A leucine at the end of a helix was the landmark of this site on ribonuclease P protein component 2 from Candidatus Micrarchaeota. Four side chains of the starting design, a 72-residue helical minibinder, gathered around it.

Target sequence: MIPTMREKRRYIHFKLECNRRLSETEAKDELYNAILSFLGELGFSKANPRLVEFNDNSGILMCCNPEVQRVKAALALVDKIKGENGCIRVLKVSGMIGKLQ

Starting binder: SKEEEIDKLILEIVEKAKTDKQREAAKKTIKAILKTLSSPEEQIEYLRKLLNTDPKDFAKFFKEFIEEFANQ

The two are predicted to dock like this:
Amino acid sequence: MIPTMREKRRYIHFKLECNRRLSETEAKDELYNAILSFLGELGFSKANPRLVEFNDNSGILMCCNPEVQRVKAALALVDKIKGENGCIRVLKVSGMIGKLQ
Amino acid sequence: SKEEEIDKLILEIVEKAKTDKQREAAKKTIKAILKTLSSPEEQIEYLRKLLNTDPKDFAKFFKEFIEEFANQ
């Protein structure tokens, strides 16, 4: 029997504000590096961030619920994207991945 | 916890900025506070001072902070 994880997930809806359109791979690198830089290795592991959707510089980042505020703070401090001025705007946080209209 | 308070202050300060210049100054100052001061208590003290500062004066705050702590 495989142990199951019961830690609640949160979904951070975000937009990259910058002069260029990023691929999913580029966005993942920028997001993960920003989170790792602020939280450190242990904090990154606790937050376990995962980019679950990305299109047109907007996306959804999943992370462990207790670490949501830490992740939001890390994103809020971003001032460069791919070496150019930019920022990451958090639009909302939800407990479900579903579309919010 | 002190970590939670620091994160909360960061979010509040950045949200308070209304222009790109104010936001840039806010982020720069927050980073300087966190890098320069090793004590969470001191970090919180200065983040609270920054939060209580008019956003148009964030750049002045940064300059004064650097002058106080970097002219050693």

That leucine was target Leu77, and its binder partners were Ile10 from helix 1 and Lys27, Ile30 and Lys31 from helix 2. Nearby, binder Glu3 and Asp7 formed salt bridges with target Arg70. Each mutant was compared with the parent sequence, meaning the best design at that point. All structures and outcomes here were computed, so they are plausible predictions that no experiment has checked.

## Mutant 1: E3D+D7E+K31P

E3D+D7E+K31P was predicted to bind far worse, and no reliable complex emerged. Two substitutions changed the reach of the acids paired with target Arg70. The third removed the lysine paired with target Asp79 and put proline in a helix. Any of these could have contributed.

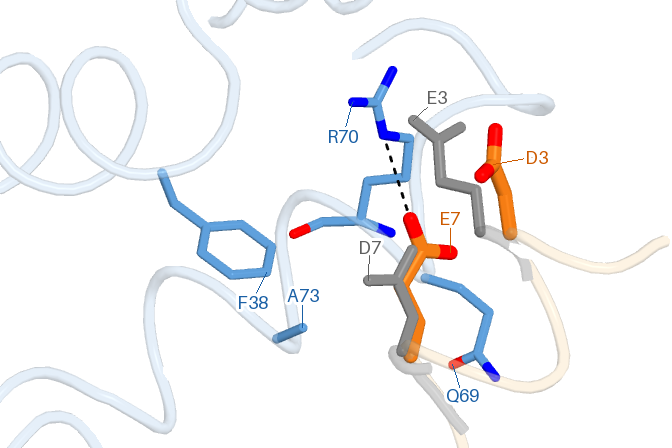
D7E and E3D are shown with old side chains gray, new ones orange, and target Phe38, Gln69, Arg70 and Ala73 blue. Each close-up shows one of several predicted models, with close polar atoms joined by dashes; the discussion ignores those that don't recur across predictions.

## Mutant 2: D7I+L11Q+K27Y

D7I+L11Q+K27Y brought a large predicted loss and left the binding geometry uncertain. It removed a salt bridge to target Arg70, made a side chain on target Lys72 and Ala73 polar, and replaced the lysine bonded to the backbone of target Val78. These effects could not be separated.

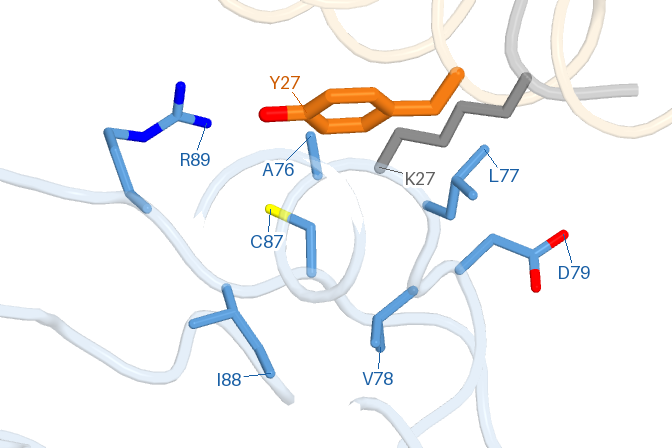
K27Y is shown with target Ala76 through Asp79 and Cys87 through Arg89.

## Mutant 3: E68R

With E68R, predicted binding was stronger. Neither glutamate nor arginine at this helix 4 position touched the target consistently, so contacts did not explain the gain. The mutant became the parent sequence.

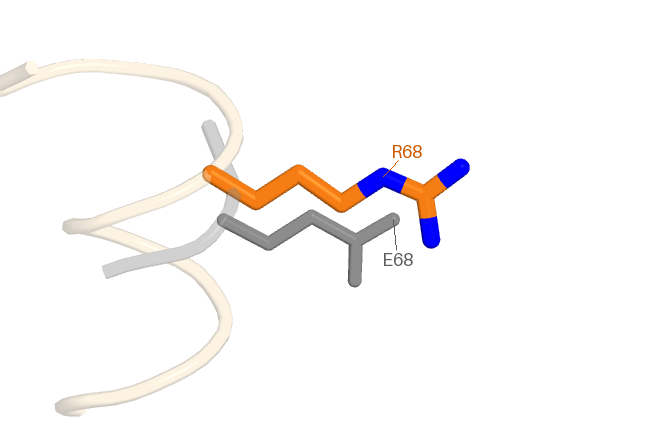
E68R is shown with no target residue close enough to draw.

## Mutant 4: K8N+L11I+E24R

K8N+L11I+E24R gave a predicted gain. Binder Lys8 had only grazed target Gln69, whereas Asn8 hydrogen-bonded to it, although binder Glu4 lost its backbone hydrogen bond to the same residue. Binder Ile11 kept leucine's packing against target Lys72 and Ala73, and binder Arg24 brushed target Asn85, where glutamate had made no lasting contact. The amide pairing may have helped, but no substitution was tested alone. All three were carried forward.

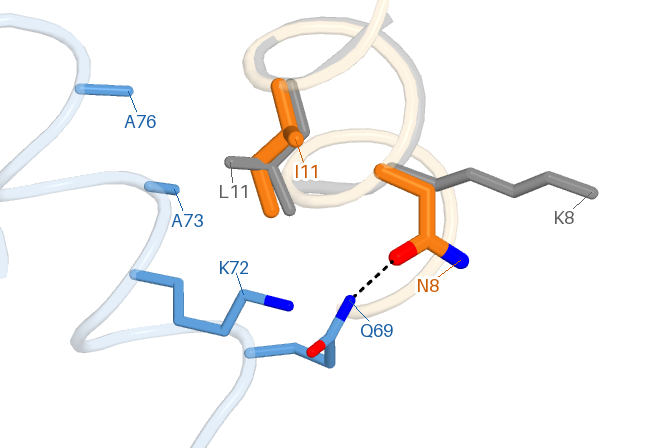
L11I and K8N are shown with target Gln69, Lys72, Ala73 and Ala76.

## Mutant 5: V14F

V14F made predicted binding much weaker. The valine, in helix 1, had just reached target Ala76, and the phenylalanine mutant could not be placed with confidence. There was probably too little room for a ring.

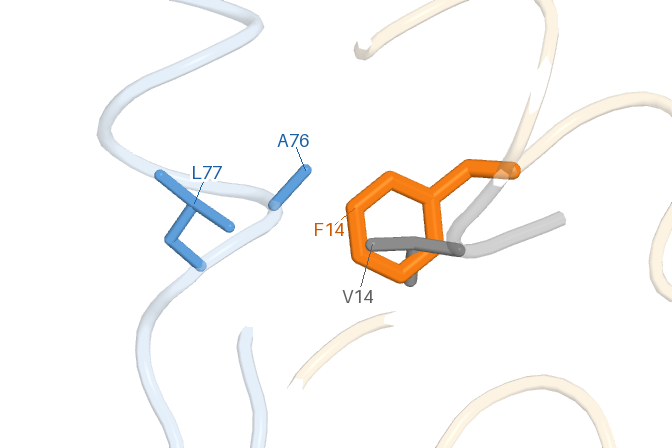
V14F is shown beside target Ala76 and Leu77.

## Mutant 6: E41K

E41K left predicted binding about the same and was not kept. This helix 3 position made no lasting target contact with either charge.

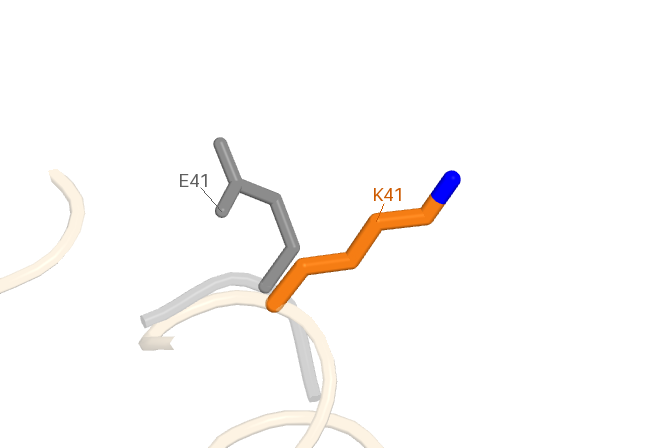
E41K is shown without any target residue in drawing range.

## Mutant 7: E3L

E3L was predicted to bind about as well as the parent sequence, which was retained. Binder Glu3 had packed against target Arg70 and formed a salt bridge, while leucine did neither. That ion pair therefore seemed dispensable, as pairs exposed to water often are.

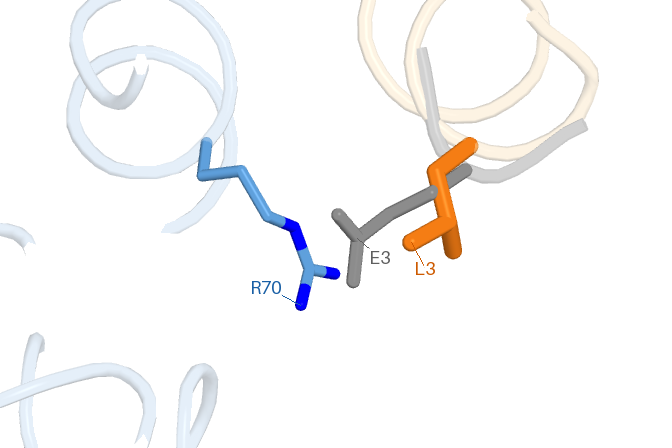
E3L is shown with target Arg70.

## Mutant 8: K31F

K31F caused a large predicted loss. Phenylalanine still lay against target Leu77, but gave up the lysine's hydrogen bond to that residue's backbone and its salt bridge with target Asp79. Hydrophobic contact apparently could not make up for the charged tip.

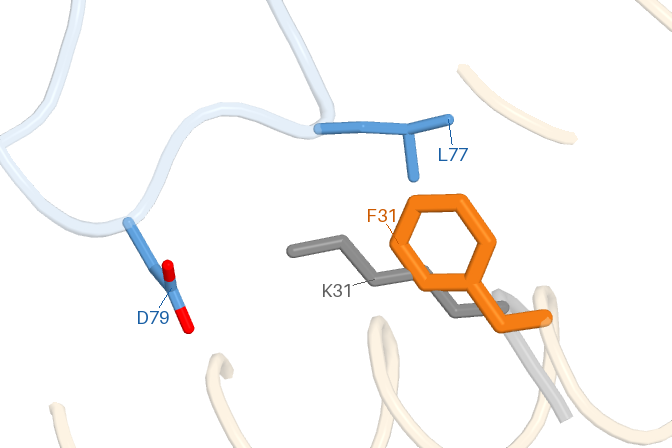
K31F is shown with target Leu77 and Asp79.

## Mutant 9: I30M

I30M made little difference to predicted binding and was not adopted. Methionine rested on target Leu77 as isoleucine had, and binder Val14 now packed against target Ala76. A flexible hydrophobic chain seemed an adequate replacement.

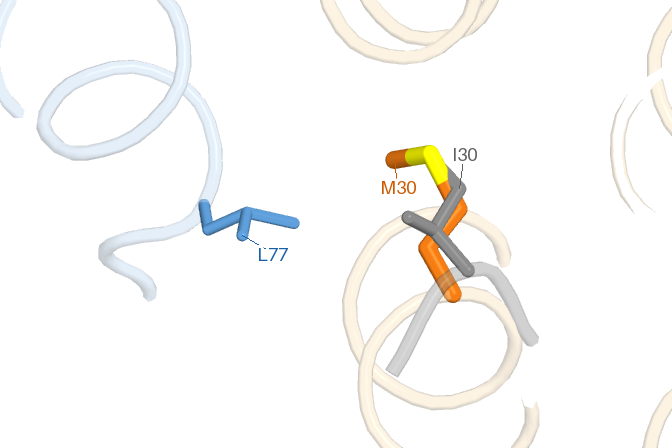
I30M is shown beside target Leu77.

## Mutant 10: E3S

With E3S, predicted binding was essentially unchanged, and the parent sequence stood. Serine lost the salt bridge and scarcely reached target Arg70, again suggesting that binder position 3 needed no acid.

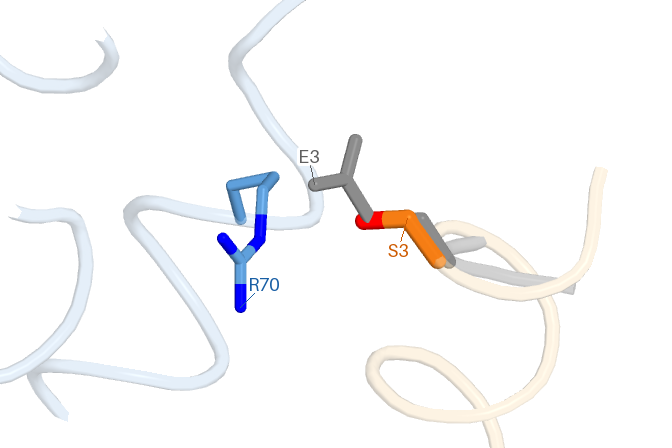
E3S is shown with target Arg70.

## Mutant 11: I11H

I11H was predicted to bind much worse, with no dependable bound arrangement. The isoleucine had covered target Lys72 and Ala73. Lysine's hydrocarbon stem and alanine's methyl group offer a nonpolar surface, which probably suited leucine or isoleucine better than a polar ring.

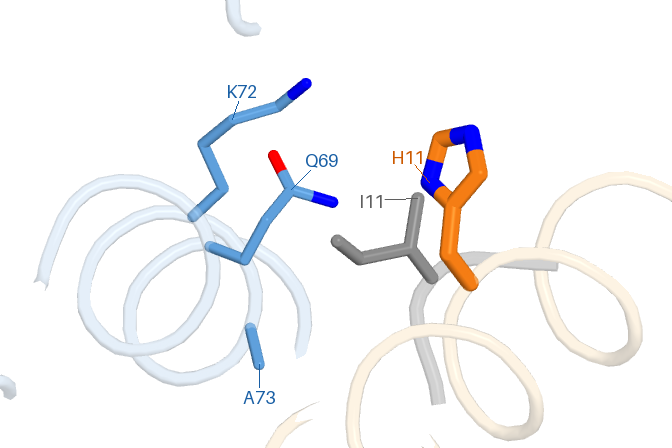
I11H is overlaid on the parent sequence's pose, with target Gln69, Lys72 and Ala73.

## Mutant 12: I10Y

I10Y led to a large predicted loss and an uncertain binder position. Binder Ile10 had nestled among target Phe38, Ala73 and Leu77. Tyrosine's bulk and hydroxyl group likely fitted poorly in this hydrophobic patch.

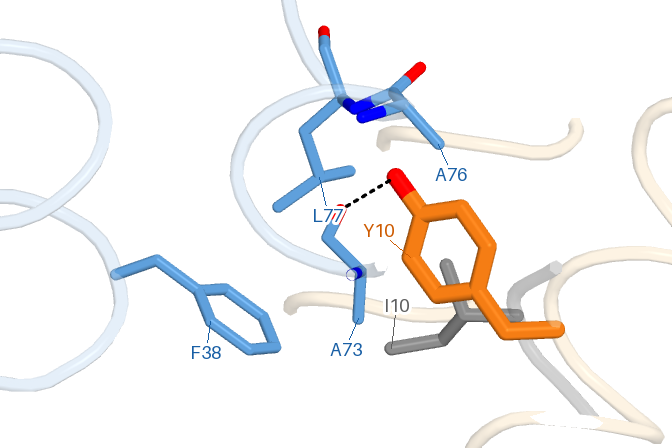
I10Y is shown with target Phe38, Ala73, Ala76 and Leu77.

## Mutant 13: K27F

For K27F, predicted binding was far weaker, and no trustworthy complex formed. In the parent sequence, Lys27 hydrogen-bonded to the backbone of target Ala76 and Val78 while lying along Leu77 and Asp79. The end of a helix exposes carbonyl oxygens that welcome an ammonium group, and phenylalanine had no side-chain donor to offer them.

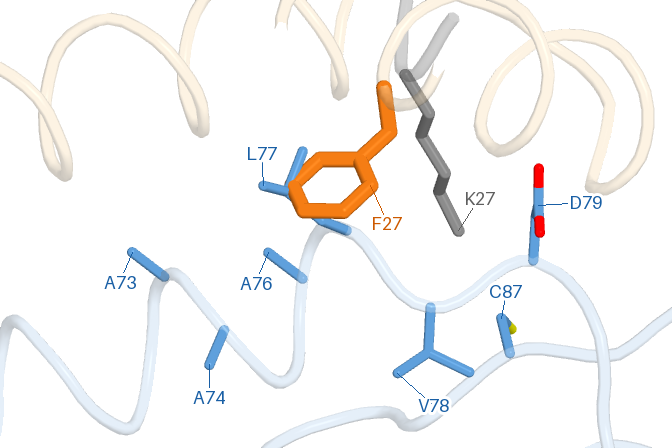
K27F is overlaid on the parent sequence's pose, with target residues including Ala76 through Asp79.

## Mutant 14: K27L

K27L was predicted to bind far worse. Leucine preserved packing with target Leu77 but lost the Asp79 contact and both backbone hydrogen bonds. New contact between binder Arg23 and target Cys87 did not compensate. Together with K27F, this pointed to the ammonium group as the important feature.

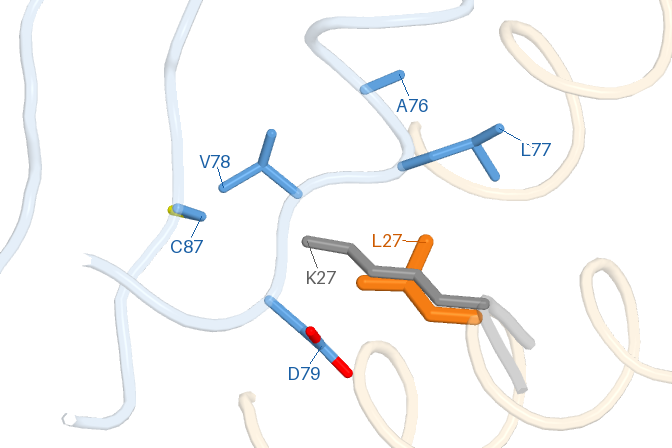
K27L is shown with target Ala76 through Asp79 and Cys87.

## Mutant 15: N8Q+V14F+K31N

N8Q+V14F+K31N produced a large predicted loss, with no reliable placement. It lengthened the amide bonded to target Gln69, added bulk near target Ala76 and removed the charge facing target Asp79. V14F had been damaging alone and may have sufficed.

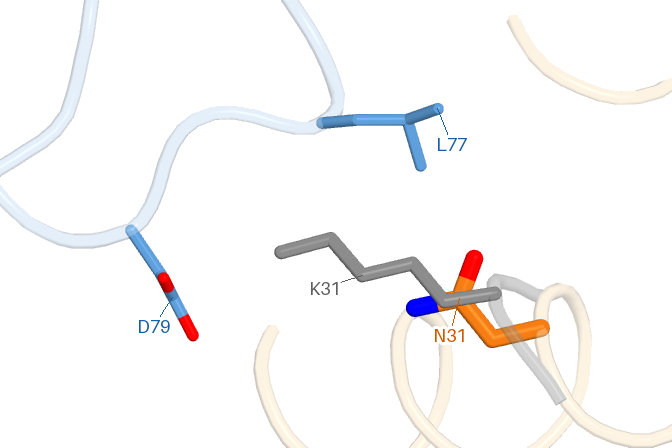
K31N is shown with target Leu77 and Asp79.

## Mutant 16: D7A

D7A was predicted to bind better and entered the parent sequence. Alanine kept aspartate's packing against target Gln69 and Arg70 but lost the Arg70 salt bridge and the Ala73 contact. Those losses did not explain a gain. Possibly, stripping water from the carboxylate had cost more than its ion pair returned.

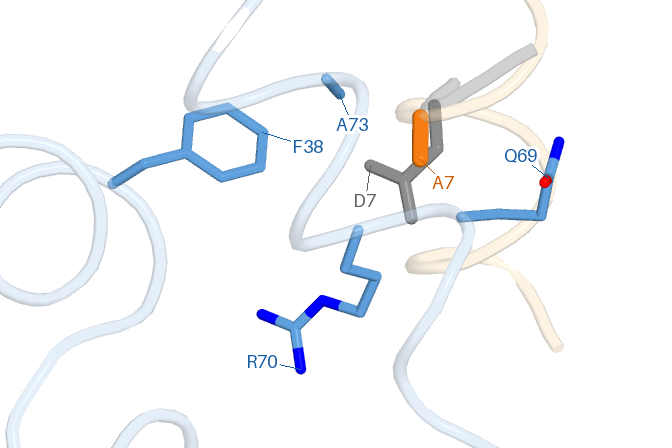
D7A is shown with target Phe38, Gln69, Arg70 and Ala73.

## Mutant 17: N8D

Predicted binding held steady with N8D, which was not carried forward. Aspartate hydrogen-bonded to target Gln69 just as asparagine had, suggesting that a short acceptor served with or without a charge.

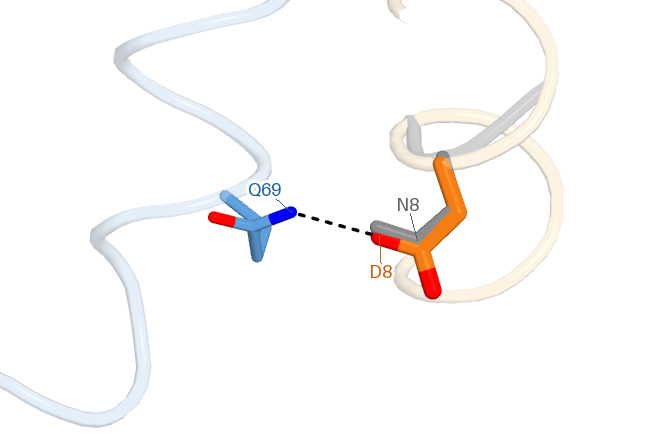
N8D is shown beside target Gln69.

## Mutant 18: I10L+I30L+K31R

I10L+I30L+K31R made predicted binding much weaker. Binder Leu10 still met target Phe38 and Ala73 but no longer Leu77, while binder Leu30 stayed against Leu77. Binder Arg31 kept lysine's hydrogen bond and salt bridge but lost its packing, and binder Lys27 gained contact with target Asp79. Looser enclosure of target Leu77 was a plausible cause, though no single substitution could be blamed.

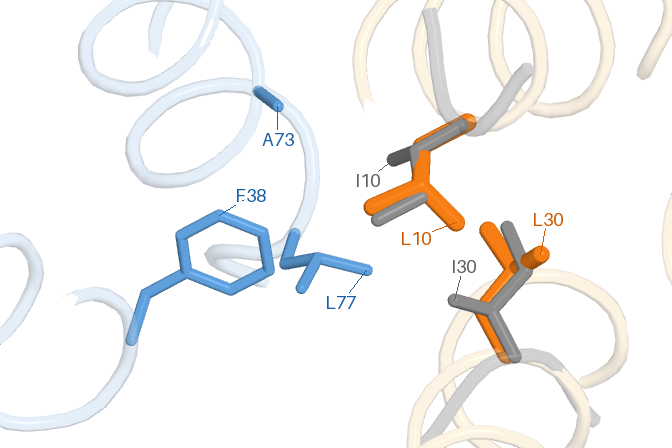
I10L and I30L are shown with target Phe38, Ala73 and Leu77.

## The resulting design

The best design was mutant 16, carrying D7A+K8N+L11I+E24R+E68R. Its predicted binding was far stronger than the starting design's, and its interface was modelled with confidence.

Final binder: SKEEEIANLIIEIVEKAKTDKQRRAAKKTIKAILKTLSSPEEQIEYLRKLLNTDPKDFAKFFKEFIERFANQ

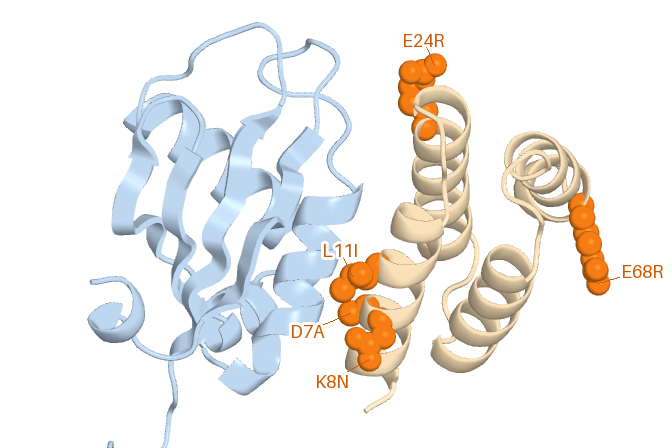
The whole final complex is shown with the target pale blue, the binder pale orange and side chains that differ from the start as orange spheres.

The predictions favored a binder that fitted aliphatic side chains closely to the target helix: Ile10 against target Phe38, Ala73 and Leu77, Ile11 against target Lys72 and Ala73, and isoleucine or methionine at position 30 against target Leu77. They also favored lysines at binder positions 27 and 31, whose stems covered Leu77 while their tips bonded to the target backbone, with Lys31 also pairing with target Asp79. Near target Gln69 and Arg70, binder position 7 did better with alanine than aspartate, position 8 accepted asparagine or aspartate, and position 3 was tolerant.

The predictions disfavored rings at binder positions 10, 11 and 14, hydrophobic replacements for either lysine, and even a set of conservative substitutions that loosened the packing around target Leu77.